An isoleucine on a surface loop of dihydrofolate reductase lay at the centre of the site examined here, with side chains from the framework and binding loops of a nanobody (VHH) gathered around it. Mutants of this nanobody were ranked one at a time against the baseline, meaning the best design up to that point. All structures and effects on binding came from a structure prediction model, so they are plausible estimates and not measurements.

Target sequence: MLSIVVAIGKNNVIGKDHSLPWHLPNDLKYFKKVTLTESKTMIMGRKTFQSLKALLPGRKHIILTKNKNFNMKDSNVEIINKIDMLKPIINDKKEYFVIGGGEIFSLLLPYTEKIYMTKIHHNFIGDTFFPNINRYDWNTTKEIQGITDEKNVYNHTFLILNRINNKKSL

Starting nanobody: EVQLVESGGGLVQPGRSLTLSCAASGFTIEGDEVGWYRQAPGKQRELVAAIYKGKPSYADSVKGRFTISRDNAKNSIYLQMNSLRPEDTALYYCAAADKKNNKFYWGQGTQVTVSS

The predicted pose of the binder on its target:
């Protein structure tokens, strides 16, 4: 099954110049905690992958791209070029984690069962936004306030949303 | 009352230049993140240029042609648009992320039309 893992600003922004518009170590810790569970497998676009400074330890990286010239030889990296290749993953009981970017979120949101959402209660200038969700399709099942401190200067809330309607199948 | 008011749009020929202005009132833009967005008919709004922590950044489609600037004394934001193309035709919006009040403001937009 697909789960999205995303942090969003108050104005729905998720990125700027192929990176995060914020520095929030508590969100990075939460991201690591979530993505090291279940399948330990992350699904992302090419630009999101290229924004990583290194492969994320202990996790498989699936890159969905139409670019046939993009190649990476590593046992923790798989490149796919069609959404249909995700059908076994969508039908699996284990969670697989969609981590962006904005185009990948828009493409895969219809097939997604769960969203691990960090709401950052601050407005940012950004170039990438999370797709609008229909609130009648989703239920908030968990809500935890993040702790602000000297290193985590933005107020933030960790949410889990579960889909209740209109999931697509491949 | 906070307002962002854009001006300087119009009809121009390809290859020409325009300067957009955005006057802010009701808050001070100094120290804030500011930017220019555009929306072409039938398309989503996209970030064109921004100033973040004093550093300008640009969309790939406008790099080398557009320049964002800020005049804190006039509480204003500018977009110099050079070598305009038909693809630059859009409604251009000024935006600001007001850190002090944790608010995000949009202007009403100014139309830029690039046509021969």
């Amino acid at each position: 099954m697909l789960s999205i893992v995303v942090a969003i600003g108050k104005n729905n922004v998720i990125g700027k110049d192929h990176s995060l518009p914020w520095h929030l170590p508590n969100d990075l810790k939460y991201f690591k905690k979530v993505t090291l569970t279940e399948s330990k497998t992350m699904i992302m676009g090419r630009k999101t992958f290229q924004s990583l400074k290194a492969l994320l330890p202990g996790r498989k990286h699936i890159i969905l791209t139409k670019n046939k010239n993009f190649n990476m030889k590593d046992s923790n990296v798989e490149i796919i070029n069609k959404i249909d290749m995700l059908k076994p993953i969508i039908n699996d009981k284990k969670e697989y984690f969609v981590i962006g970017g904005g185009e990948i979120f828009s493409l895969l949101l219809p097939y997604t069962e769960k969203i691990y959402m960090t709401k950052i209660h601050h407005n940012f200038i950004g170039d990438t936004f999370f797709p609008n969700i229909n609130r009648y399709d989703w239920n908030t099942t968990k809500e935890i306030q993040g702790i602000t401190d000297e290193k985590n200067v933005y107020n933030h809330t960790f949410l889990i949303l579960n889909r209740i309607n209109n999931k697509k199948s491949l | 009352e906070v307002q962002l008011v854009e001006s300087g749009g119009g009809l121009v020929q390809p290859g020409r230049s325009l300067t957009l202005s955005c006057a802010a009132s009701g808050f001070t833009i100094e120290g804030d993140e500011v930017g220019w967005y555009r929306q072409a008919p039938g398309k989503q709004r996209e970030l064109v240029a921004a100033i973040y922590k004093g550093k300008p950044s640009y969309a790939d489609s406008v790099k080398g042609r557009f320049t964002i600037s800020r005049d804190n004394a006039k509480n204003s934001i500018y977009l110099q648009m050079n070598s305009l193309r038909p693809e630059d035709t859009a409604l251009y919006y000024c935006a600001a992320a007001d850190k002090k009040n944790n608010k995000f403001y949009w202007g009403q937009g100014t139309q830029v039309t690039v046509s021969s």

Residues were numbered sequentially along each chain, not by an antibody scheme. In the starting model, the nanobody's Glu33 in CDR1, Leu47 in the framework and Phe104 in CDR3 all rested against that isoleucine, target Ile125. Framework Tyr37 hydrogen-bonded to the backbone of target Gly126 and lay against target Phe129. From CDR3, Asn102 engaged target His121 and Asn123, and Ala97 met target Phe124. From CDR2, Tyr52 and Ser57 reached a separate stretch of the target, at Pro21 and Lys16 respectively.

The first mutant, F104L, replaced the CDR3 phenylalanine that lay across target Asn11, Asn123 and Ile125. It was predicted to bind worse than the starting design, which remained the baseline. The model could not place the mutant with confidence, so no new contacts could be read. Leucine is still hydrophobic, but probably could not cover this patch as a flat ring did.

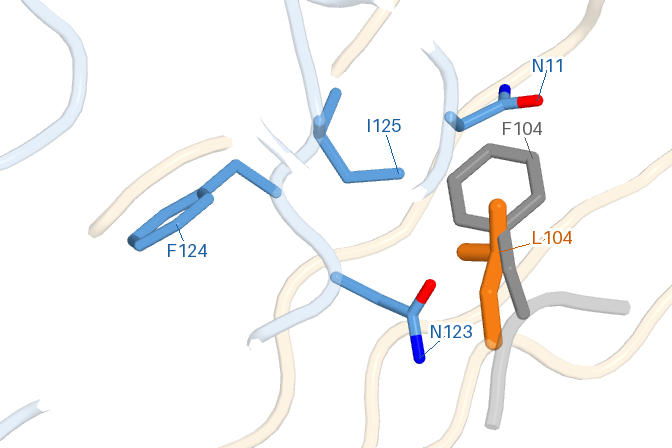
Close-up of F104L, with the old side chain in gray, the new one in orange, and target Asn11, Asn123, Phe124 and Ile125 in blue. Throughout, dashed lines are the polar contacts of just the one model drawn; some don't hold up in repeat predictions, and the text doesn't count them.

N102D altered the CDR3 asparagine that hydrogen-bonded to the backbone of target His121 and Asn123. Predicted binding was worse, and the mutation was dropped. No reliable complex emerged. Aspartate has nearly the shape of asparagine but cannot donate a hydrogen bond from its side chain, and its charge would be expected to sit poorly beside backbone carbonyls.

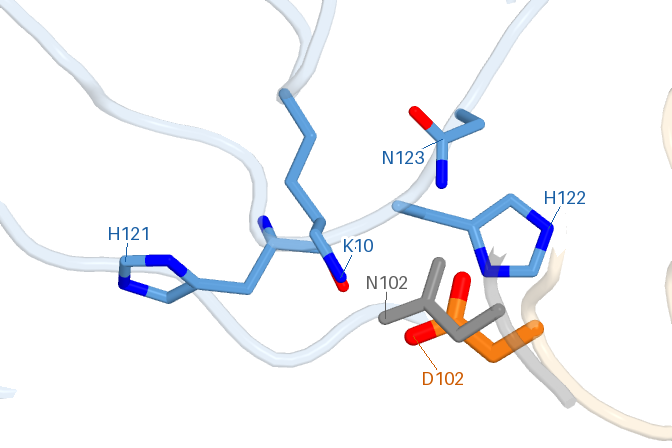
N102D beside target Lys10, His121, His122 and Asn123.

In CDR1, E33D shortened a glutamate that both touched target Ile125 and hydrogen-bonded to its backbone. This mutant was predicted to bind far better and became the baseline. Asp33 still lay against Ile125 but no longer made the hydrogen bond, so the contacts alone did not explain the gain. Possibly the shorter side chain fitted more easily beside the target loop.

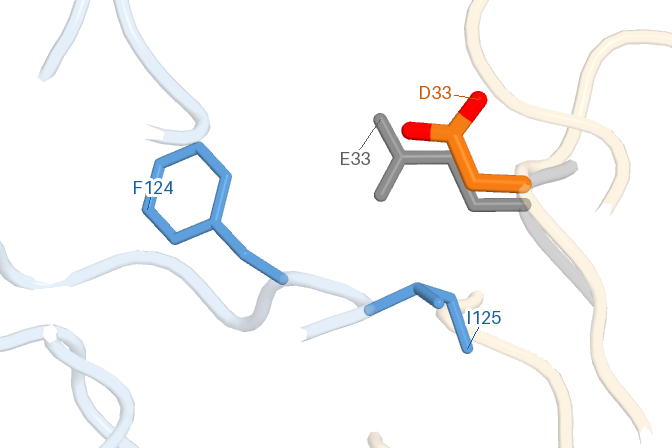
E33D with target Phe124 and Ile125.

With Asp33 in place, G35M added a long side chain at a CDR1 glycine that only grazed target Ile125. The prediction was for far worse binding, and glycine was retained. The position of the nanobody became uncertain. The space above Gly35 may have been needed by the target loop or by neighbouring nanobody side chains, leaving no cavity for methionine to fill.

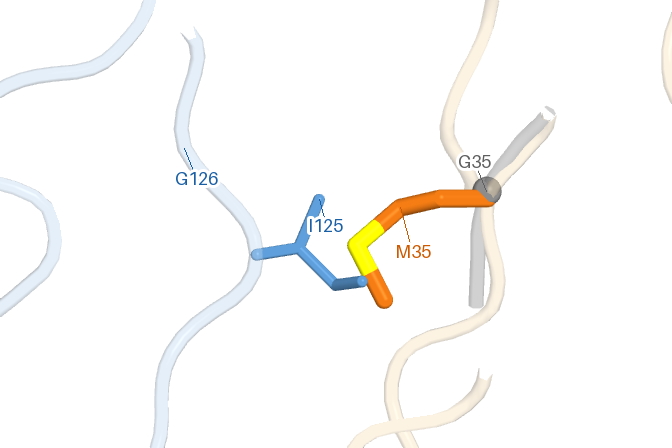
G35M laid onto the earlier design's pose, near target Ile125 and Gly126.

F104L was then tested on the Asp33 baseline, where Phe104 still covered target Asn11, Asn123 and Ile125. Here it was predicted to bind far worse and was set aside, again without a dependable model of the complex. The improvement in CDR1 had apparently not made the aromatic ring dispensable.

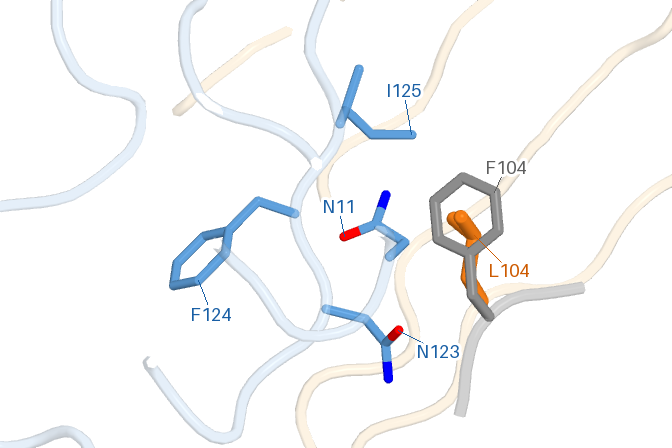
F104L in the Asp33 background, with target Asn11, Asn123, Phe124 and Ile125.

Y52V exchanged a CDR2 tyrosine that, in the baseline, leaned on target Lys16 and Pro21 and hydrogen-bonded to the Pro21 backbone. The mutant was predicted to bind better, making E33D+Y52V the new baseline. Val52 kept the contact with Lys16, gave up Pro21 and reached Ile125, while the nanobody's Asp33 largely lost its hold on that isoleucine. A compact, branched hydrocarbon may have suited the surface between Ile125 and the aliphatic stem of Lys16 well enough to outweigh the lost hydrogen bond.

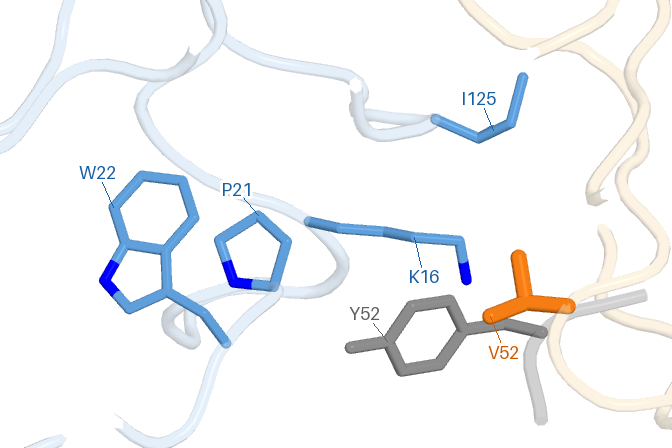
Y52V among target Lys16, Pro21, Trp22 and Ile125.

N102W put tryptophan in place of Asn102, which now bonded through its main chain to target Lys10 and Asn123, and through its side chain to Asn123 and the His121 backbone. Binding was predicted to be far worse, and the baseline stood. No convincing bound arrangement was found, perhaps because the bulky indole could neither fit this polar niche nor reproduce the amide's hydrogen bonds.

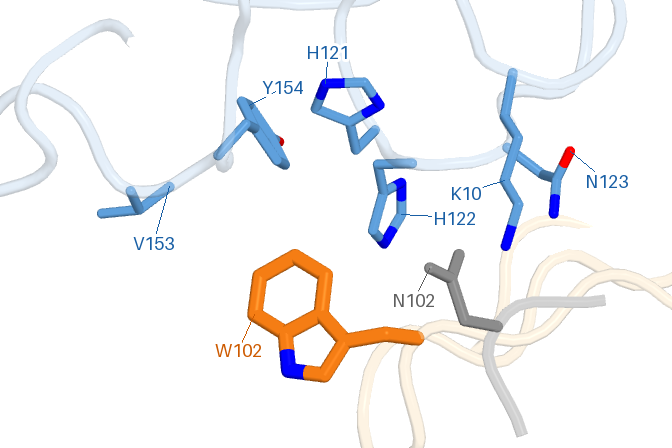
N102W with target Lys10, His121, His122, Asn123, Val153 and Tyr154.

N102F placed a phenyl ring at the same position, where asparagine linked the nanobody to target Lys10, His121 and Asn123. This mutant too was predicted to bind far worse and was discarded. Its contacts could not be assigned reliably, but phenylalanine has no side-chain donor or acceptor, and hydrophobic surface seemed a poor substitute for them.

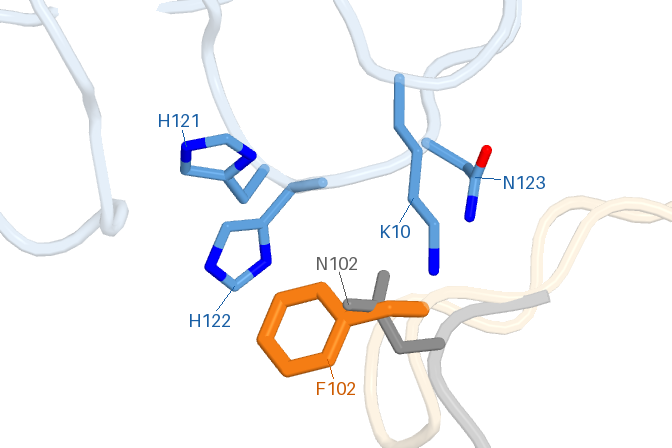
N102F superimposed on the earlier design's pose, with target Lys10, His121, His122 and Asn123.

At the base of CDR3, A95W enlarged an alanine that made only glancing contact with target Ile125. Far worse binding was predicted, so alanine stayed. The model settled on no trustworthy placement. As at Gly35, a small residue near Ile125 probably left room that the interface needed.

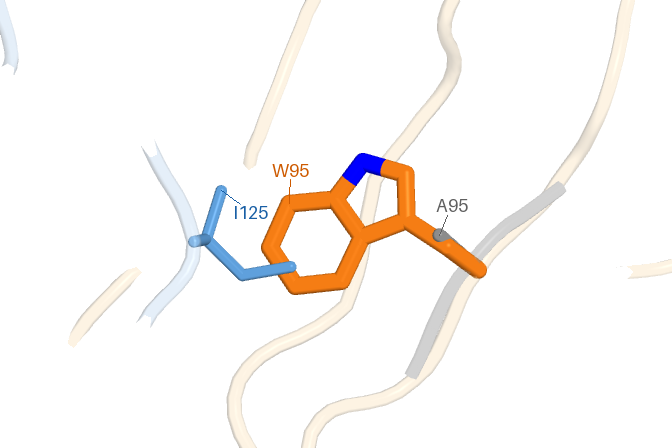
A95W laid onto the earlier design's pose, next to target Ile125.

V52K introduced lysine where valine sat against target Lys16 and Ile125. The mutant was predicted to bind far worse, and Val52 was kept. With the complex poorly defined, the cause could only be inferred: a positive charge would have approached that of Lys16, and a flexible chain would have replaced a compact hydrophobic contact.

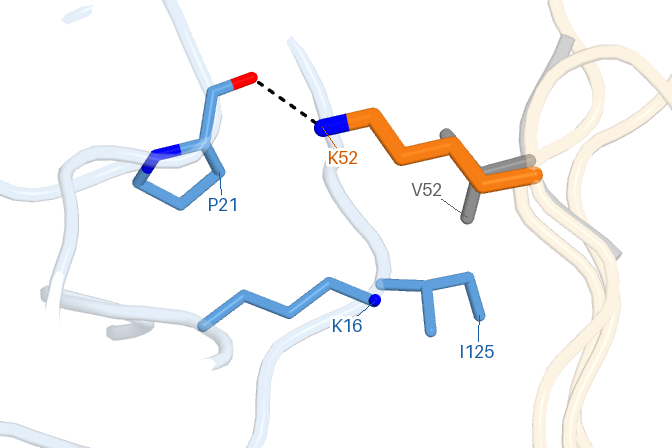
V52K with target Lys16, Pro21 and Ile125.

F104Y added a hydroxyl to the ring that spanned target Asn11, Asn123 and Ile125. Small as the change was, predicted binding was far worse, and the baseline was unchanged. Tyr104 touched the same target residues, although elsewhere the nanobody's Leu47 lost its contact with target Lys16. These contacts hardly accounted for so large an effect. The hydroxyl may have been costly to bury, or may have nudged the nanobody out of position.

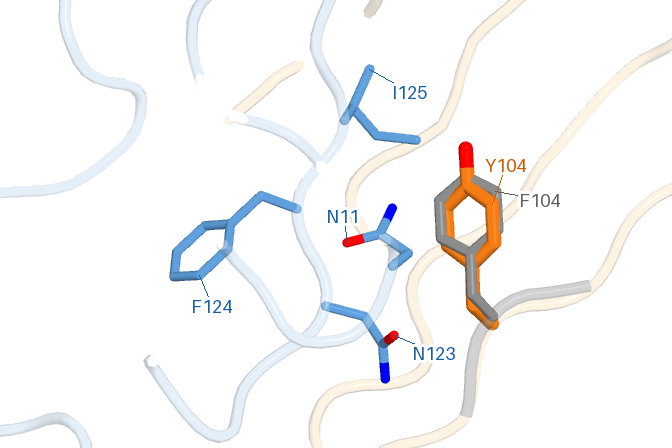
F104Y against target Asn11, Asn123, Phe124 and Ile125.

F104V substituted a short, branched side chain for the same ring over target Asn11, Asn123 and Ile125. It was predicted to bind far worse and was not carried forward. The model gave no firm binding geometry. Valine presumably lacked the reach and flat face to span the patch, in keeping with the results for leucine.

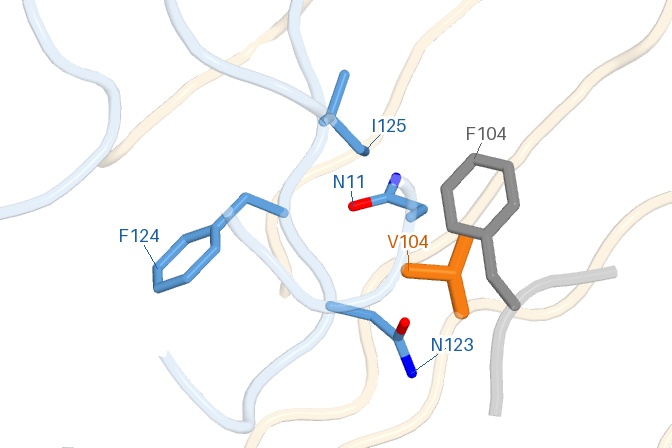
F104V alongside target Asn11, Asn123, Phe124 and Ile125.

N102G removed the side chain from the asparagine bonded to target Lys10, His121 and Asn123. The result was far worse predicted binding, and Asn102 remained. No well-defined complex was obtained, although glycine could in principle have kept the main-chain bonds. Since bulk could not be blamed here, the amide itself appeared to matter, and a more flexible CDR3 may have added to the cost.

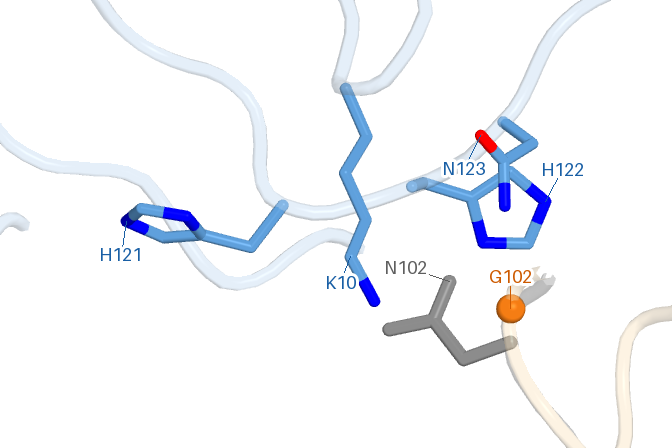
N102G near target Lys10, His121, His122 and Asn123.

D33M placed a longer, nonpolar side chain at Asp33, which by now only brushed target Ile125. This mutant was predicted to bind far worse, so aspartate was retained. Its placement on the target was unreliable. Both glutamate and methionine had thus ranked below aspartate, suggesting that the position favored a short side chain, although the loss of charge may also have contributed here.

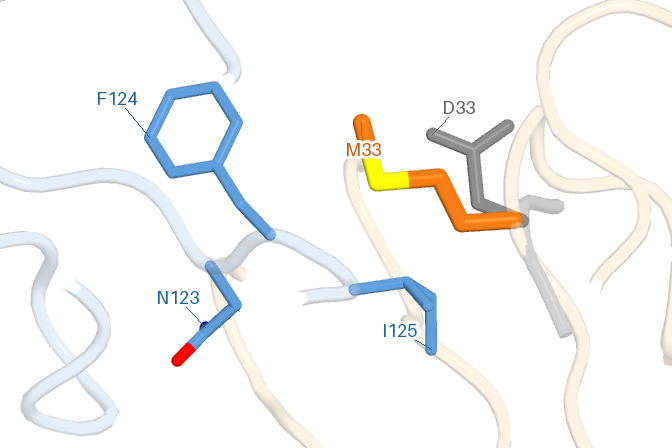
D33M superimposed on the earlier design's pose, with target Asn123, Phe124 and Ile125.

F104S set a small polar residue where phenylalanine met target Asn11, Asn123 and Ile125. The model predicted far worse binding, and the mutation was rejected. No credible interface remained to inspect. Serine can hydrogen-bond to asparagines, but it probably left most of the surface beneath the ring uncovered.

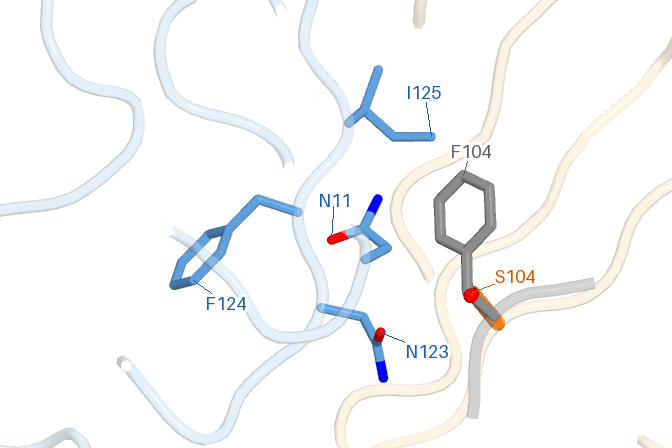
F104S laid onto the earlier design's pose, with target Asn11, Asn123, Phe124 and Ile125.

In CDR2, S57K replaced the serine that hydrogen-bonded to target Lys16. The mutant was predicted to bind worse, leaving the baseline as it was. Lys57 made no consistent contact with the target, and the nanobody's Leu47 also lost touch with Lys16. Exchanging a hydrogen-bond partner for a like charge may have pushed the target lysine away.

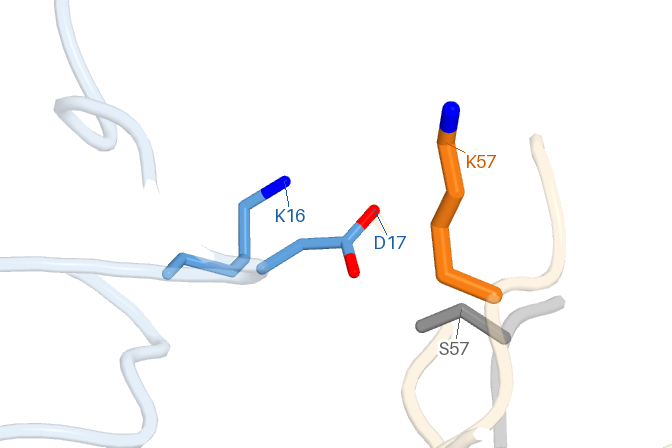
S57K with target Lys16 and Asp17.

The best design overall was E33D+Y52V. It was predicted to bind far better than the starting nanobody, and its interface was modelled with moderate confidence.

Final nanobody: EVQLVESGGGLVQPGRSLTLSCAASGFTIEGDDVGWYRQAPGKQRELVAAIVKGKPSYADSVKGRFTISRDNAKNSIYLQMNSLRPEDTALYYCAAADKKNNKFYWGQGTQVTVSS

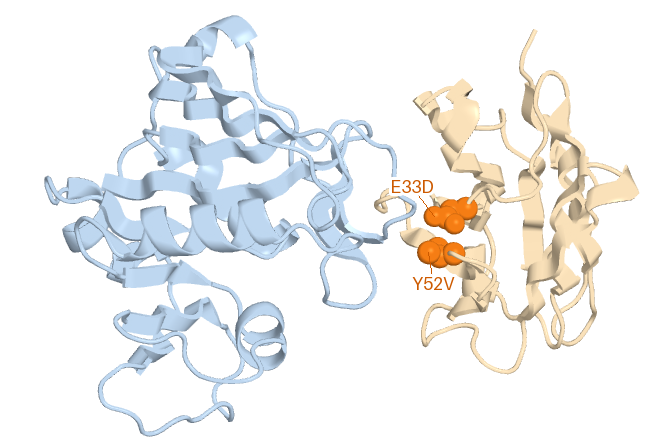
The whole final complex, with the target in pale blue, the nanobody in pale orange and the side chains changed by E33D+Y52V as orange spheres.

Taken together, the predictions favored a binder that enclosed target Ile125 with closely fitting hydrophobic side chains and hydrogen-bonded to the surrounding loop. In CDR3, this meant phenylalanine at position 104, over target Asn11, Asn123 and Ile125, and asparagine at 102, bonded to target Lys10, His121 and Asn123. In CDR2, it meant a compact valine at 52, between target Lys16 and Ile125, and a small hydrogen-bonding serine at 57. In CDR1, the short aspartate was preferred at 33 despite making little direct contact. The nanobody's Tyr37, Leu47 and Ala97 also lined the final interface, but were never varied, so their requirements remained untested.

The predictions disfavored lysine at binder positions 52 and 57, near target Lys16, as well as longer side chains at 33 and bulky replacements for Gly35 and Ala95. They also weighed against every substitution tried at 102 and 104, where even the closest relatives, aspartate for asparagine and tyrosine for phenylalanine, were expected to weaken binding.